Recognition of ribosomal protein uS19c by an antibody Fv

The target is the small ribosomal subunit protein uS19c: MSRSLKKIPFISLSLLTKIEKMNKIGSNRNIIITWSRSSTILPLMVGYTFAVYNGREHIPLLISDQMIGYKLGEFVQTRVYLGHTKTDKKSKR

The starting antibody Fv is: VH: EVQLVESGGGLVQPGGSLRLSCATSGFTISKYWMSWVRQAPGKGLVWIGEVLLIKGKTNYTPSLKDQFTISRDNAKNTLYLQMNSLRAEDTAVYYCTRGPDPGKRDYTHTIAYWGQGTLVTVSS VL: DIQMTQSPSSLSASVGDRVTITCRASQDIYKFLNWYQQKPGKAPKLLIYYTNKLESGVPSRFSGSGSGTDFTFTISSLQPEDIATYYCQQGLSSPWTFGQGTKLEIK

Predicted starting complex, target first:
Amino acid sequence: MSRSLKKIPFISLSLLTKIEKMNKIGSNRNIIITWSRSSTILPLMVGYTFAVYNGREHIPLLISDQMIGYKLGEFVQTRVYLGHTKTDKKSKR
Amino acid sequence: EVQLVESGGGLVQPGGSLRLSCATSGFTISKYWMSWVRQAPGKGLVWIGEVLLIKGKTNYTPSLKDQFTISRDNAKNTLYLQMNSLRAEDTAVYYCTRGPDPGKRDYTHTIAYWGQGTLVTVSS
Amino acid sequence: DIQMTQSPSSLSASVGDRVTITCRASQDIYKFLNWYQQKPGKAPKLLIYYTNKLESGVPSRFSGSGSGTDFTFTISSLQPEDIATYYCQQGLSSPWTFGQGTKLEIK
Repeated sequence: MSRSLKKIPFISLSLLTKIEKMNKIGSNRNIIITWSRSSTILPLMVGYTFAVYNGREHIPLLISDQMIGYKLGEFVQTRVYLGHTKTDKKSKR
Repeated sequence: EVQLVESGGGLVQPGGSLRLSCATSGFTISKYWMSWVRQAPGKGLVWIGEVLLIKGKTNYTPSLKDQFTISRDNAKNTLYLQMNSLRAEDTAVYYCTRGPDPGKRDYTHTIAYWGQGTLVTVSS
Repeated sequence: DIQMTQSPSSLSASVGDRVTITCRASQDIYKFLNWYQQKPGKAPKLLIYYTNKLESGVPSRFSGSGSGTDFTFTISSLQPEDIATYYCQQGLSSPWTFGQGTKLEIK
């Protein structure tokens, strides 16, 4: 009775490459700069600090076990000025 | 309140070894980034290394890593610095240090708390 | 290793003067820059973290600015108790290196 369902979470190749390099040098406290808000937080990312771009600056985020499975961008609100922010109708209901 | 108290400094001959201790109180040592920083007389600050939150892992200034070993005893709430093959240029005040509270600004890699320091003099 | 260079090495100023100290990083450190004050015979004390955020209890006359490689520390109106050596320190990647320090004296 094997599990057949495996999810392949999205993670950008550039981010994965940065993490692999940091593992080689043995320093998990270095800040990982990224623009990839859509990358999924994987177990190997726990203990690293990611500075995630919000449209204006990179916001630091320390990854914990409880964040696995979420996307990086879910913890960093966008700060881009949008002229329609007050008309946040996203649609109808 | 957070307290860091270094001990074990003193006079040591070149080539000798010394272990510094840092007794801590007011927090659980295993939940914080703990480090050692030194300052030679009249000189600037040099970060030596740290104990990471990941079990058993340490990180050092590369030029110092073969000479110094940082460890901790969670049961005694104590941080250690083992210093080997000491030379005159290792003469300094050695500070035990702690990072900020976790979660909000541990990403700053600031040294939020400093002990008073313990002087190590390496001389014939 | 990221090298941090402070300027000037020392300065003298009068009470009430505006004091500016600069810190330059050997590479882009974004805003991961901290400032410390060390009074004679004492351990250093954190003043400013993440370029411009004041540590709790630090007087508002202290401020910081910059990004990338060039950073500035300012005392808006120098007080007698500000006699100290000031250090910048980068927080982007280990080793967490310090500038060589700026010794501030009162005329």

Binder residues are marked HC (heavy chain) or LC (light chain) and numbered sequentially along each chain; unmarked residues belong to the target. The site comprises a loop bearing Arg29, Asn30 and Ile31, a strand surface formed by Ile33, Ala51, His58 and Pro60, and nearby Glu57. All structures and effects of sequence changes are inferred by computation, not measured. Each design is compared with its parent, the best design up to that point.

Swapping LC Tyr30 to Trp, LC Tyr50 to Phe and LC Ser94 to Asn leaves the predicted hold on the target far looser than the parent's. In the parent, LC Tyr30 lies against Ile33 and His58, LC Tyr50 meets Pro60 and hydrogen-bonds to the His58 backbone, and LC Ser94 bonds to Asn30. Phenylalanine lacks tyrosine's hydrogen-bonding hydroxyl, but no reliable complex emerges to show which swap matters.

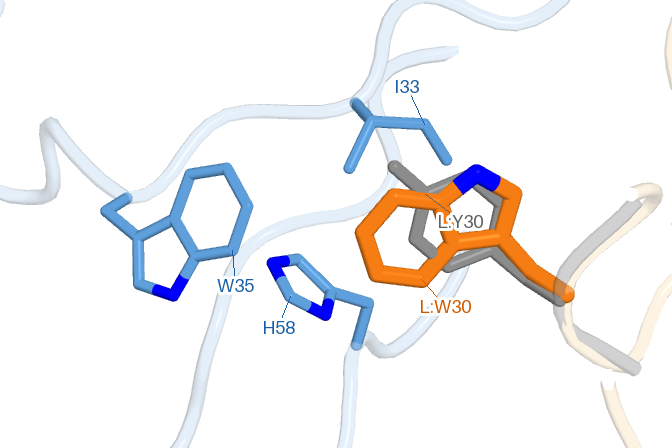
LC Tyr30 to Trp near Ile33, Trp35 and His58, with the old side chain gray, the new one orange and target residues blue. Throughout, dashed lines are the polar contacts of just the one model drawn; some don't hold up in repeat predictions, and the text doesn't count them.

Changing HC Leu52 to Val, LC Phe32 to Tyr and LC Gly91 to Ala yields a much looser predicted binder. The original residues respectively touch Arg29, nestle among Ile31, Ala51 and Pro60, and graze Ile31. The new binding mode is uncertain, leaving the cause open.

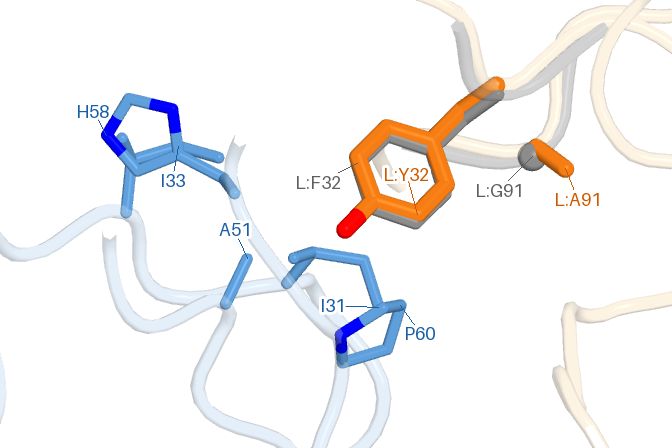
LC Phe32 to Tyr and LC Gly91 to Ala, laid onto the parent's pose near Ile31, Ala51 and Pro60.

The design with HC Glu50 to Tyr, HC Asp106 to Phe and HC Tyr107 to Phe is predicted to perform worse than the parent. HC Tyr50 still touches Arg29 but cannot keep glutamate's salt bridge. HC Phe106 gains Ile59, while HC Phe107 withdraws from Pro60. The new nonpolar contact apparently fails to repay these losses.

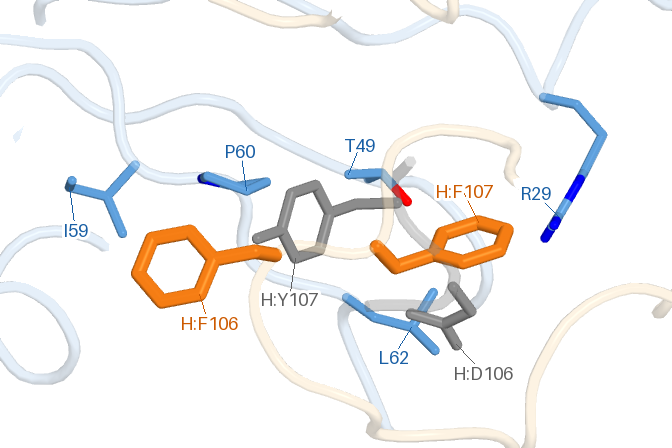
HC Tyr107 to Phe and HC Asp106 to Phe near Arg29, Ile59 and Pro60.

Swapping HC His109 to Trp and LC Leu92 to Trp greatly loosens the predicted hold. Both original residues touch Ile31 and hydrogen-bond to the target loop's backbone. Two indole rings may crowd this loop, although the complex is too uncertain to tell.

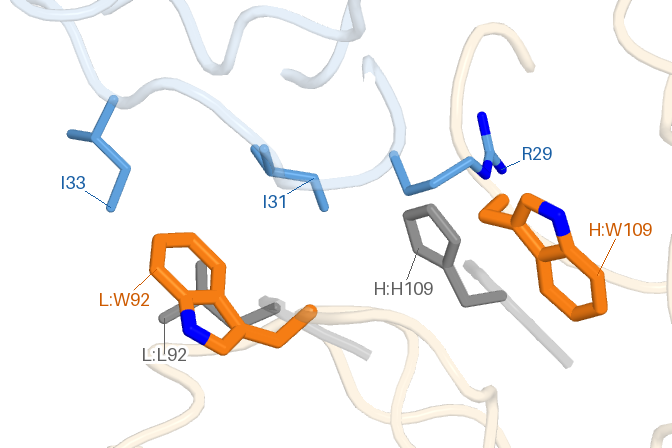
HC His109 to Trp and LC Leu92 to Trp near Arg29, Ile31 and Ile33.

LC Phe32 to Trp, applied alone, yields a much looser predicted binder. No dependable pose results, which suggests that the surface formed by Ile31, Ala51 and Pro60 accommodates a phenyl ring better than the larger indole.

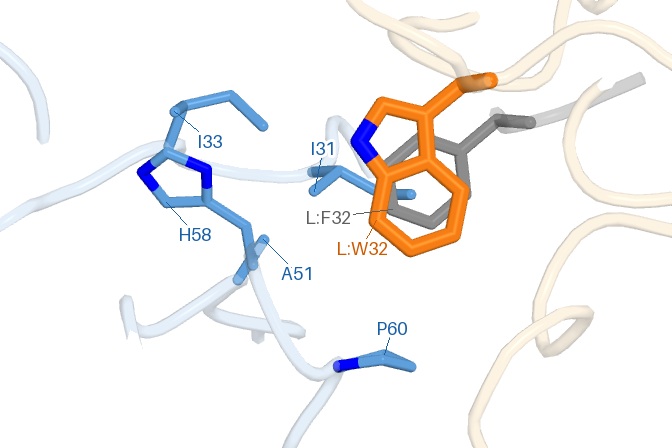
LC Phe32 to Trp among Ile31, Ile33, Ala51, His58 and Pro60.

With HC Asp106 to Asn, HC Tyr107 to Gly and LC Phe32 to Tyr, predicted performance is on a par with the parent's. The binder shifts. HC Asn106 forms a backbone hydrogen bond with Pro60 and HC Lys31 pairs with Asp65, while HC Gly107 makes no lasting contact and HC His109 releases Arg29. LC Tyr32 keeps Ile31 and Pro60, so tyrosine is tolerable in this setting. Gains and losses seem to cancel.

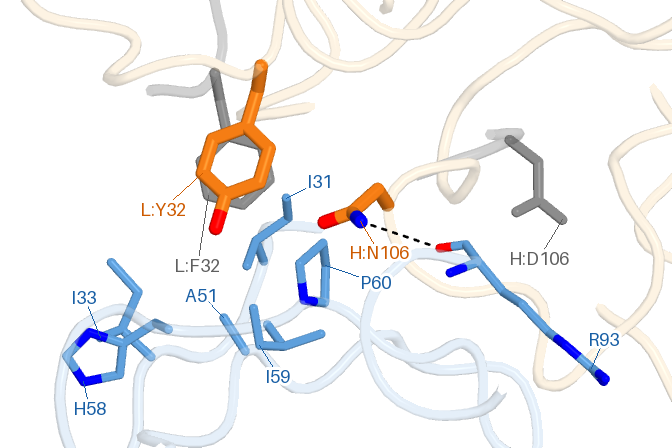
LC Phe32 to Tyr and HC Asp106 to Asn near Ile31, Ala51, Ile59 and Pro60.

HC Glu50 to Asn leaves the predicted hold far looser, with no trustworthy placement on the target. The shorter, neutral amide cannot form a salt bridge with Arg29, so this single swap points to the value of the charge pair.

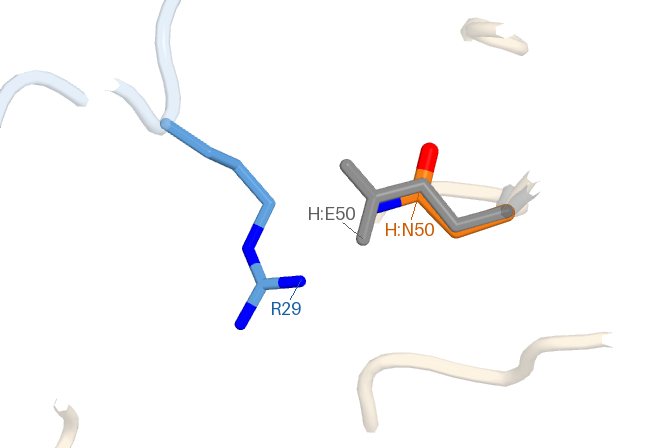
HC Glu50 to Asn, laid onto the parent's pose beside Arg29.

Changing HC Asp106 to Ile, HC Tyr107 to Val and LC Phe32 to His yields a much looser predicted binder, of uncertain pose. Both rings that met Pro60 from these positions give way to smaller side chains, plausibly weakening the nonpolar contact there.

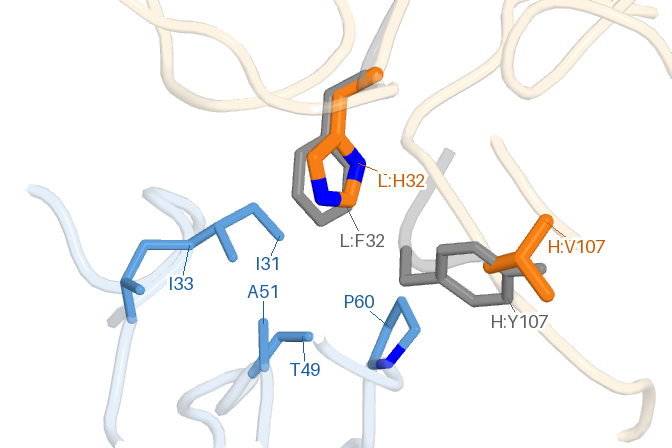
LC Phe32 to His and HC Tyr107 to Val, laid onto the parent's pose near Ile31, Ala51 and Pro60.

The design with LC Gly91 to Tyr, LC Ser93 to Gly and LC Ser94 to Asp is predicted to perform worse. LC Tyr91 meets Ile31 more fully, and LC Asp94 reaches Arg29 while retaining the backbone bond to Asn30. However, LC Gly93 only brushes Asn30, and the binder shifts, taking HC Tyr107 off Pro60. These losses may outweigh the gains.

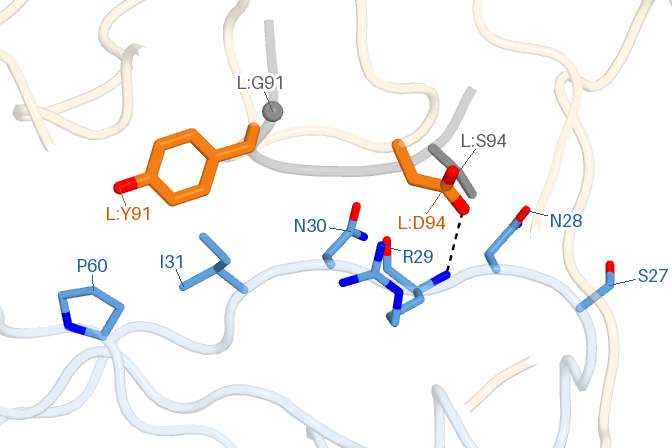
LC Ser94 to Asp and LC Gly91 to Tyr near Arg29, Asn30, Ile31 and Pro60.

HC His109 to Asn leaves the predicted hold tighter. Histidine rests against Arg29 and Ile31 and hydrogen-bonds to the Arg29 backbone. Asparagine gives up the packing, keeps that bond and also bonds to the arginine side chain. A compact amide appears to suit this polar spot better than a ring. This design becomes the parent.

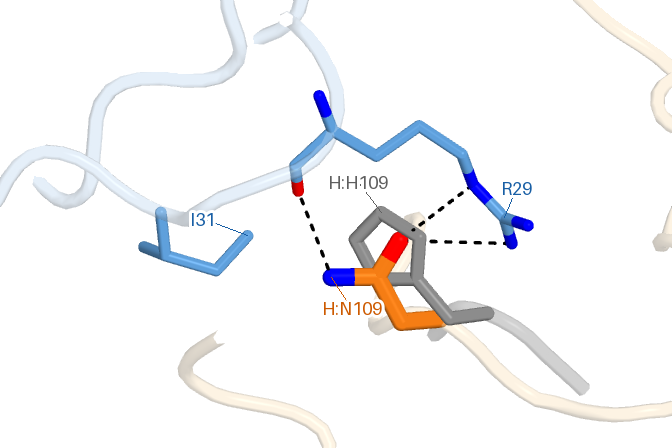
HC His109 to Asn beside Arg29 and Ile31.

HC Gly103 to Ser yields a binder predicted to be equivalent to the parent. Glycine only skims Leu62 and serine makes no steady contact, so little seems to be at stake. The swap is not kept.

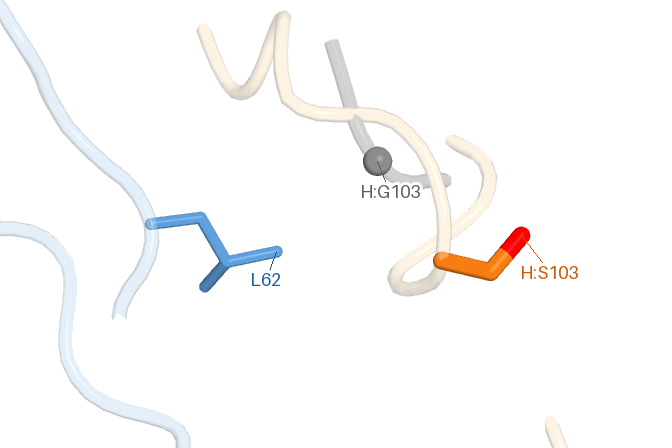
HC Gly103 to Ser near Leu62.

The design with HC Arg105 to Pro, HC Asp106 to Tyr and HC Thr110 to Ser is predicted to perform better. None of the old residues engages the target firmly. HC Tyr106 now covers Ile59 and Pro60, and LC Lys31 draws against Glu57. The added ring is an attractive explanation, but phenylalanine also reached Ile59 in a poorer design, and proline may help by stiffening the binder's loop. All three swaps carry forward.

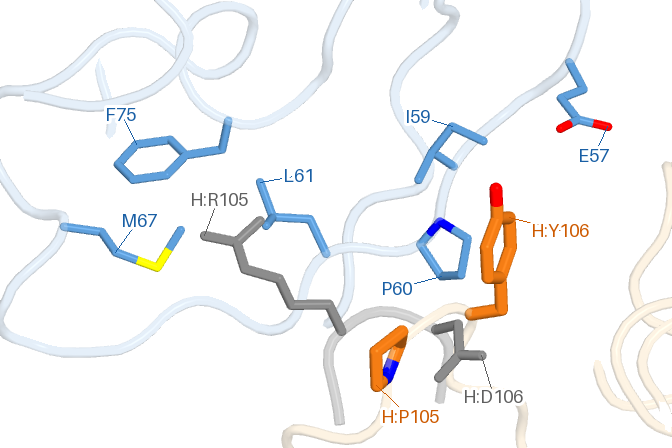
HC Asp106 to Tyr and HC Arg105 to Pro near Glu57, Ile59, Pro60 and Leu61.

Swapping HC Gly103 to Leu, LC Tyr30 to Arg and LC Tyr50 to Ile leaves the predicted hold far looser. The binder shifts, and HC Leu103 finds no steady partner. LC Arg30 keeps Ile33 but loses His58; LC Ile50 keeps Pro60 but loses Glu57 and the bond to the His58 backbone. Removing both tyrosines probably undermines this edge of the site.

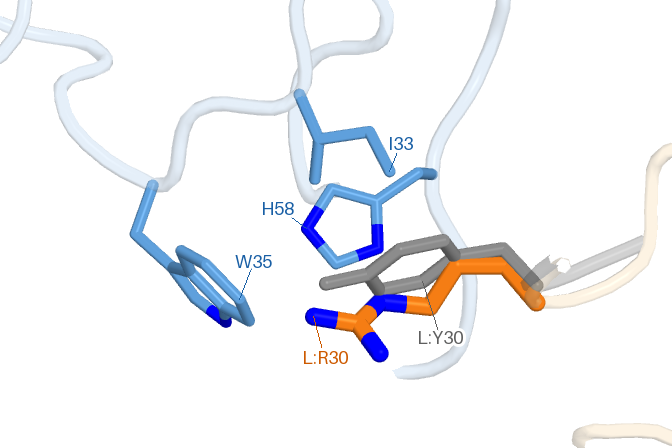
LC Tyr30 to Arg near Ile33, Trp35 and His58.

Changing LC Leu92 to Ser and LC Ser93 to Ala yields a tighter predicted binder. LC Ser92 sheds leucine's contacts with Ile31 and Ile33 but keeps the backbone bond to Ile31, and LC Ala93 rests on Asn30 where serine hydrogen-bonded. The binder resettles, giving up some Arg29 contacts while HC Leu53 gains Val46, Gly47 and Leu62. The benefit may lie in this repositioning, and both swaps pass into the parent.

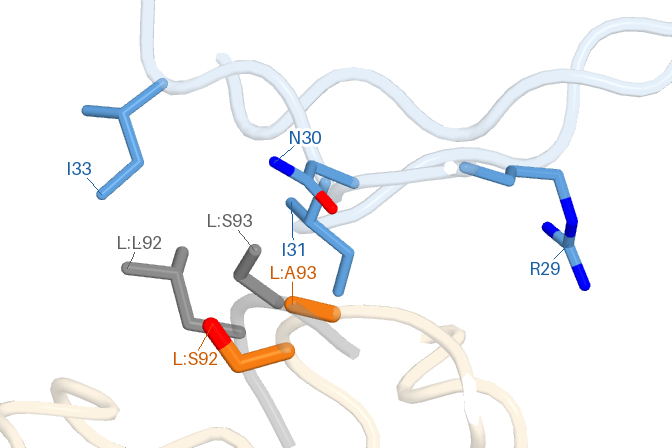
LC Leu92 to Ser and LC Ser93 to Ala near Arg29, Asn30, Ile31 and Ile33.

With HC Glu50 to His, HC Leu53 to Phe and HC Thr108 to Asn, predicted performance is far worse. HC Phe53 adds Ile63 to leucine's contacts and HC Asn108 closes on Pro60, but the Arg29 salt bridge disappears, as does the bond from HC Tyr106 to Glu57. Extra packing again seems a poor substitute for the charge pair.

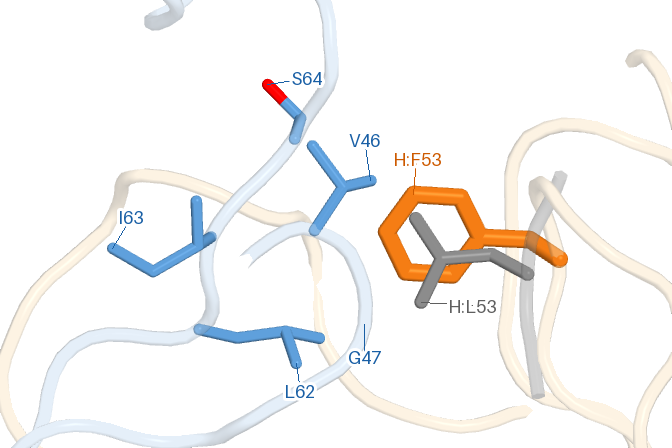
HC Leu53 to Phe near Val46, Gly47, Leu62, Ile63 and Ser64.

Swapping HC Trp33 to Phe, HC Glu50 to Ile and HC Lys57 to Tyr greatly loosens the predicted hold, and no convincing complex forms. HC Trp33 and HC Lys57 touch the target only lightly in the parent, making the loss of the acid opposite Arg29 the likeliest cause.

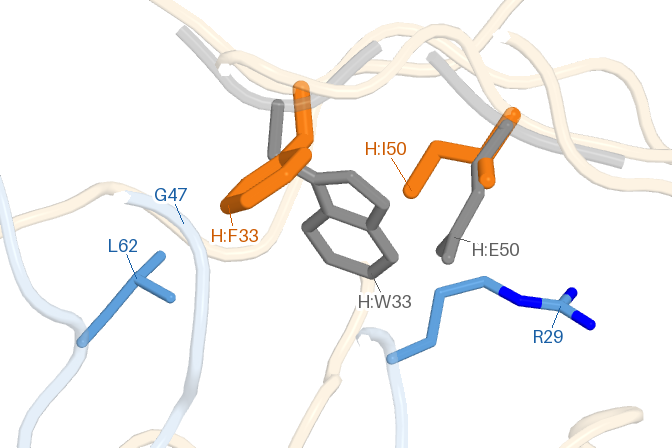
HC Trp33 to Phe and HC Glu50 to Ile near Arg29, Gly47 and Leu62.

The best design carries HC Pro105, HC Tyr106, HC Asn109, HC Ser110, LC Ser92 and LC Ala93, and is predicted to bind far better than the starting Fv: VH: EVQLVESGGGLVQPGGSLRLSCATSGFTISKYWMSWVRQAPGKGLVWIGEVLLIKGKTNYTPSLKDQFTISRDNAKNTLYLQMNSLRAEDTAVYYCTRGPDPGKPYYTNSIAYWGQGTLVTVSS VL: DIQMTQSPSSLSASVGDRVTITCRASQDIYKFLNWYQQKPGKAPKLLIYYTNKLESGVPSRFSGSGSGTDFTFTISSLQPEDIATYYCQQGSASPWTFGQGTKLEIK

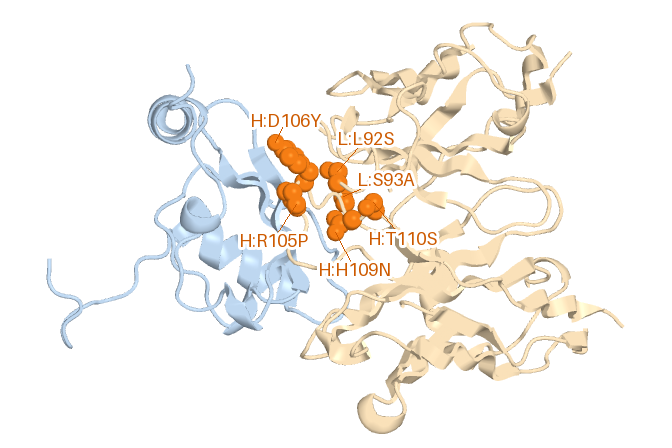
The final complex, with the target pale blue, the binder pale orange and side chains changed from the start as orange spheres.

The predictions favor a binder that meets Arg29 with an acid at HC 50 and a compact amide at HC 109, which also bonds to Thr49. They favor phenylalanine at LC 32 over Ile31, Ile33, Ala51 and Pro60. With less certainty, because these positions changed only in groups, they favor tyrosines at LC 30, LC 50 and HC 106 along Glu57 to Pro60, small residues at LC 92 to 94 beside the Arg29 loop, and leucine at HC 53 against Val46 and Leu62. The clearest things to avoid are tryptophan at LC 32 and loss of the acid at HC 50, where every replacement tried belongs to a design predicted to bind less well.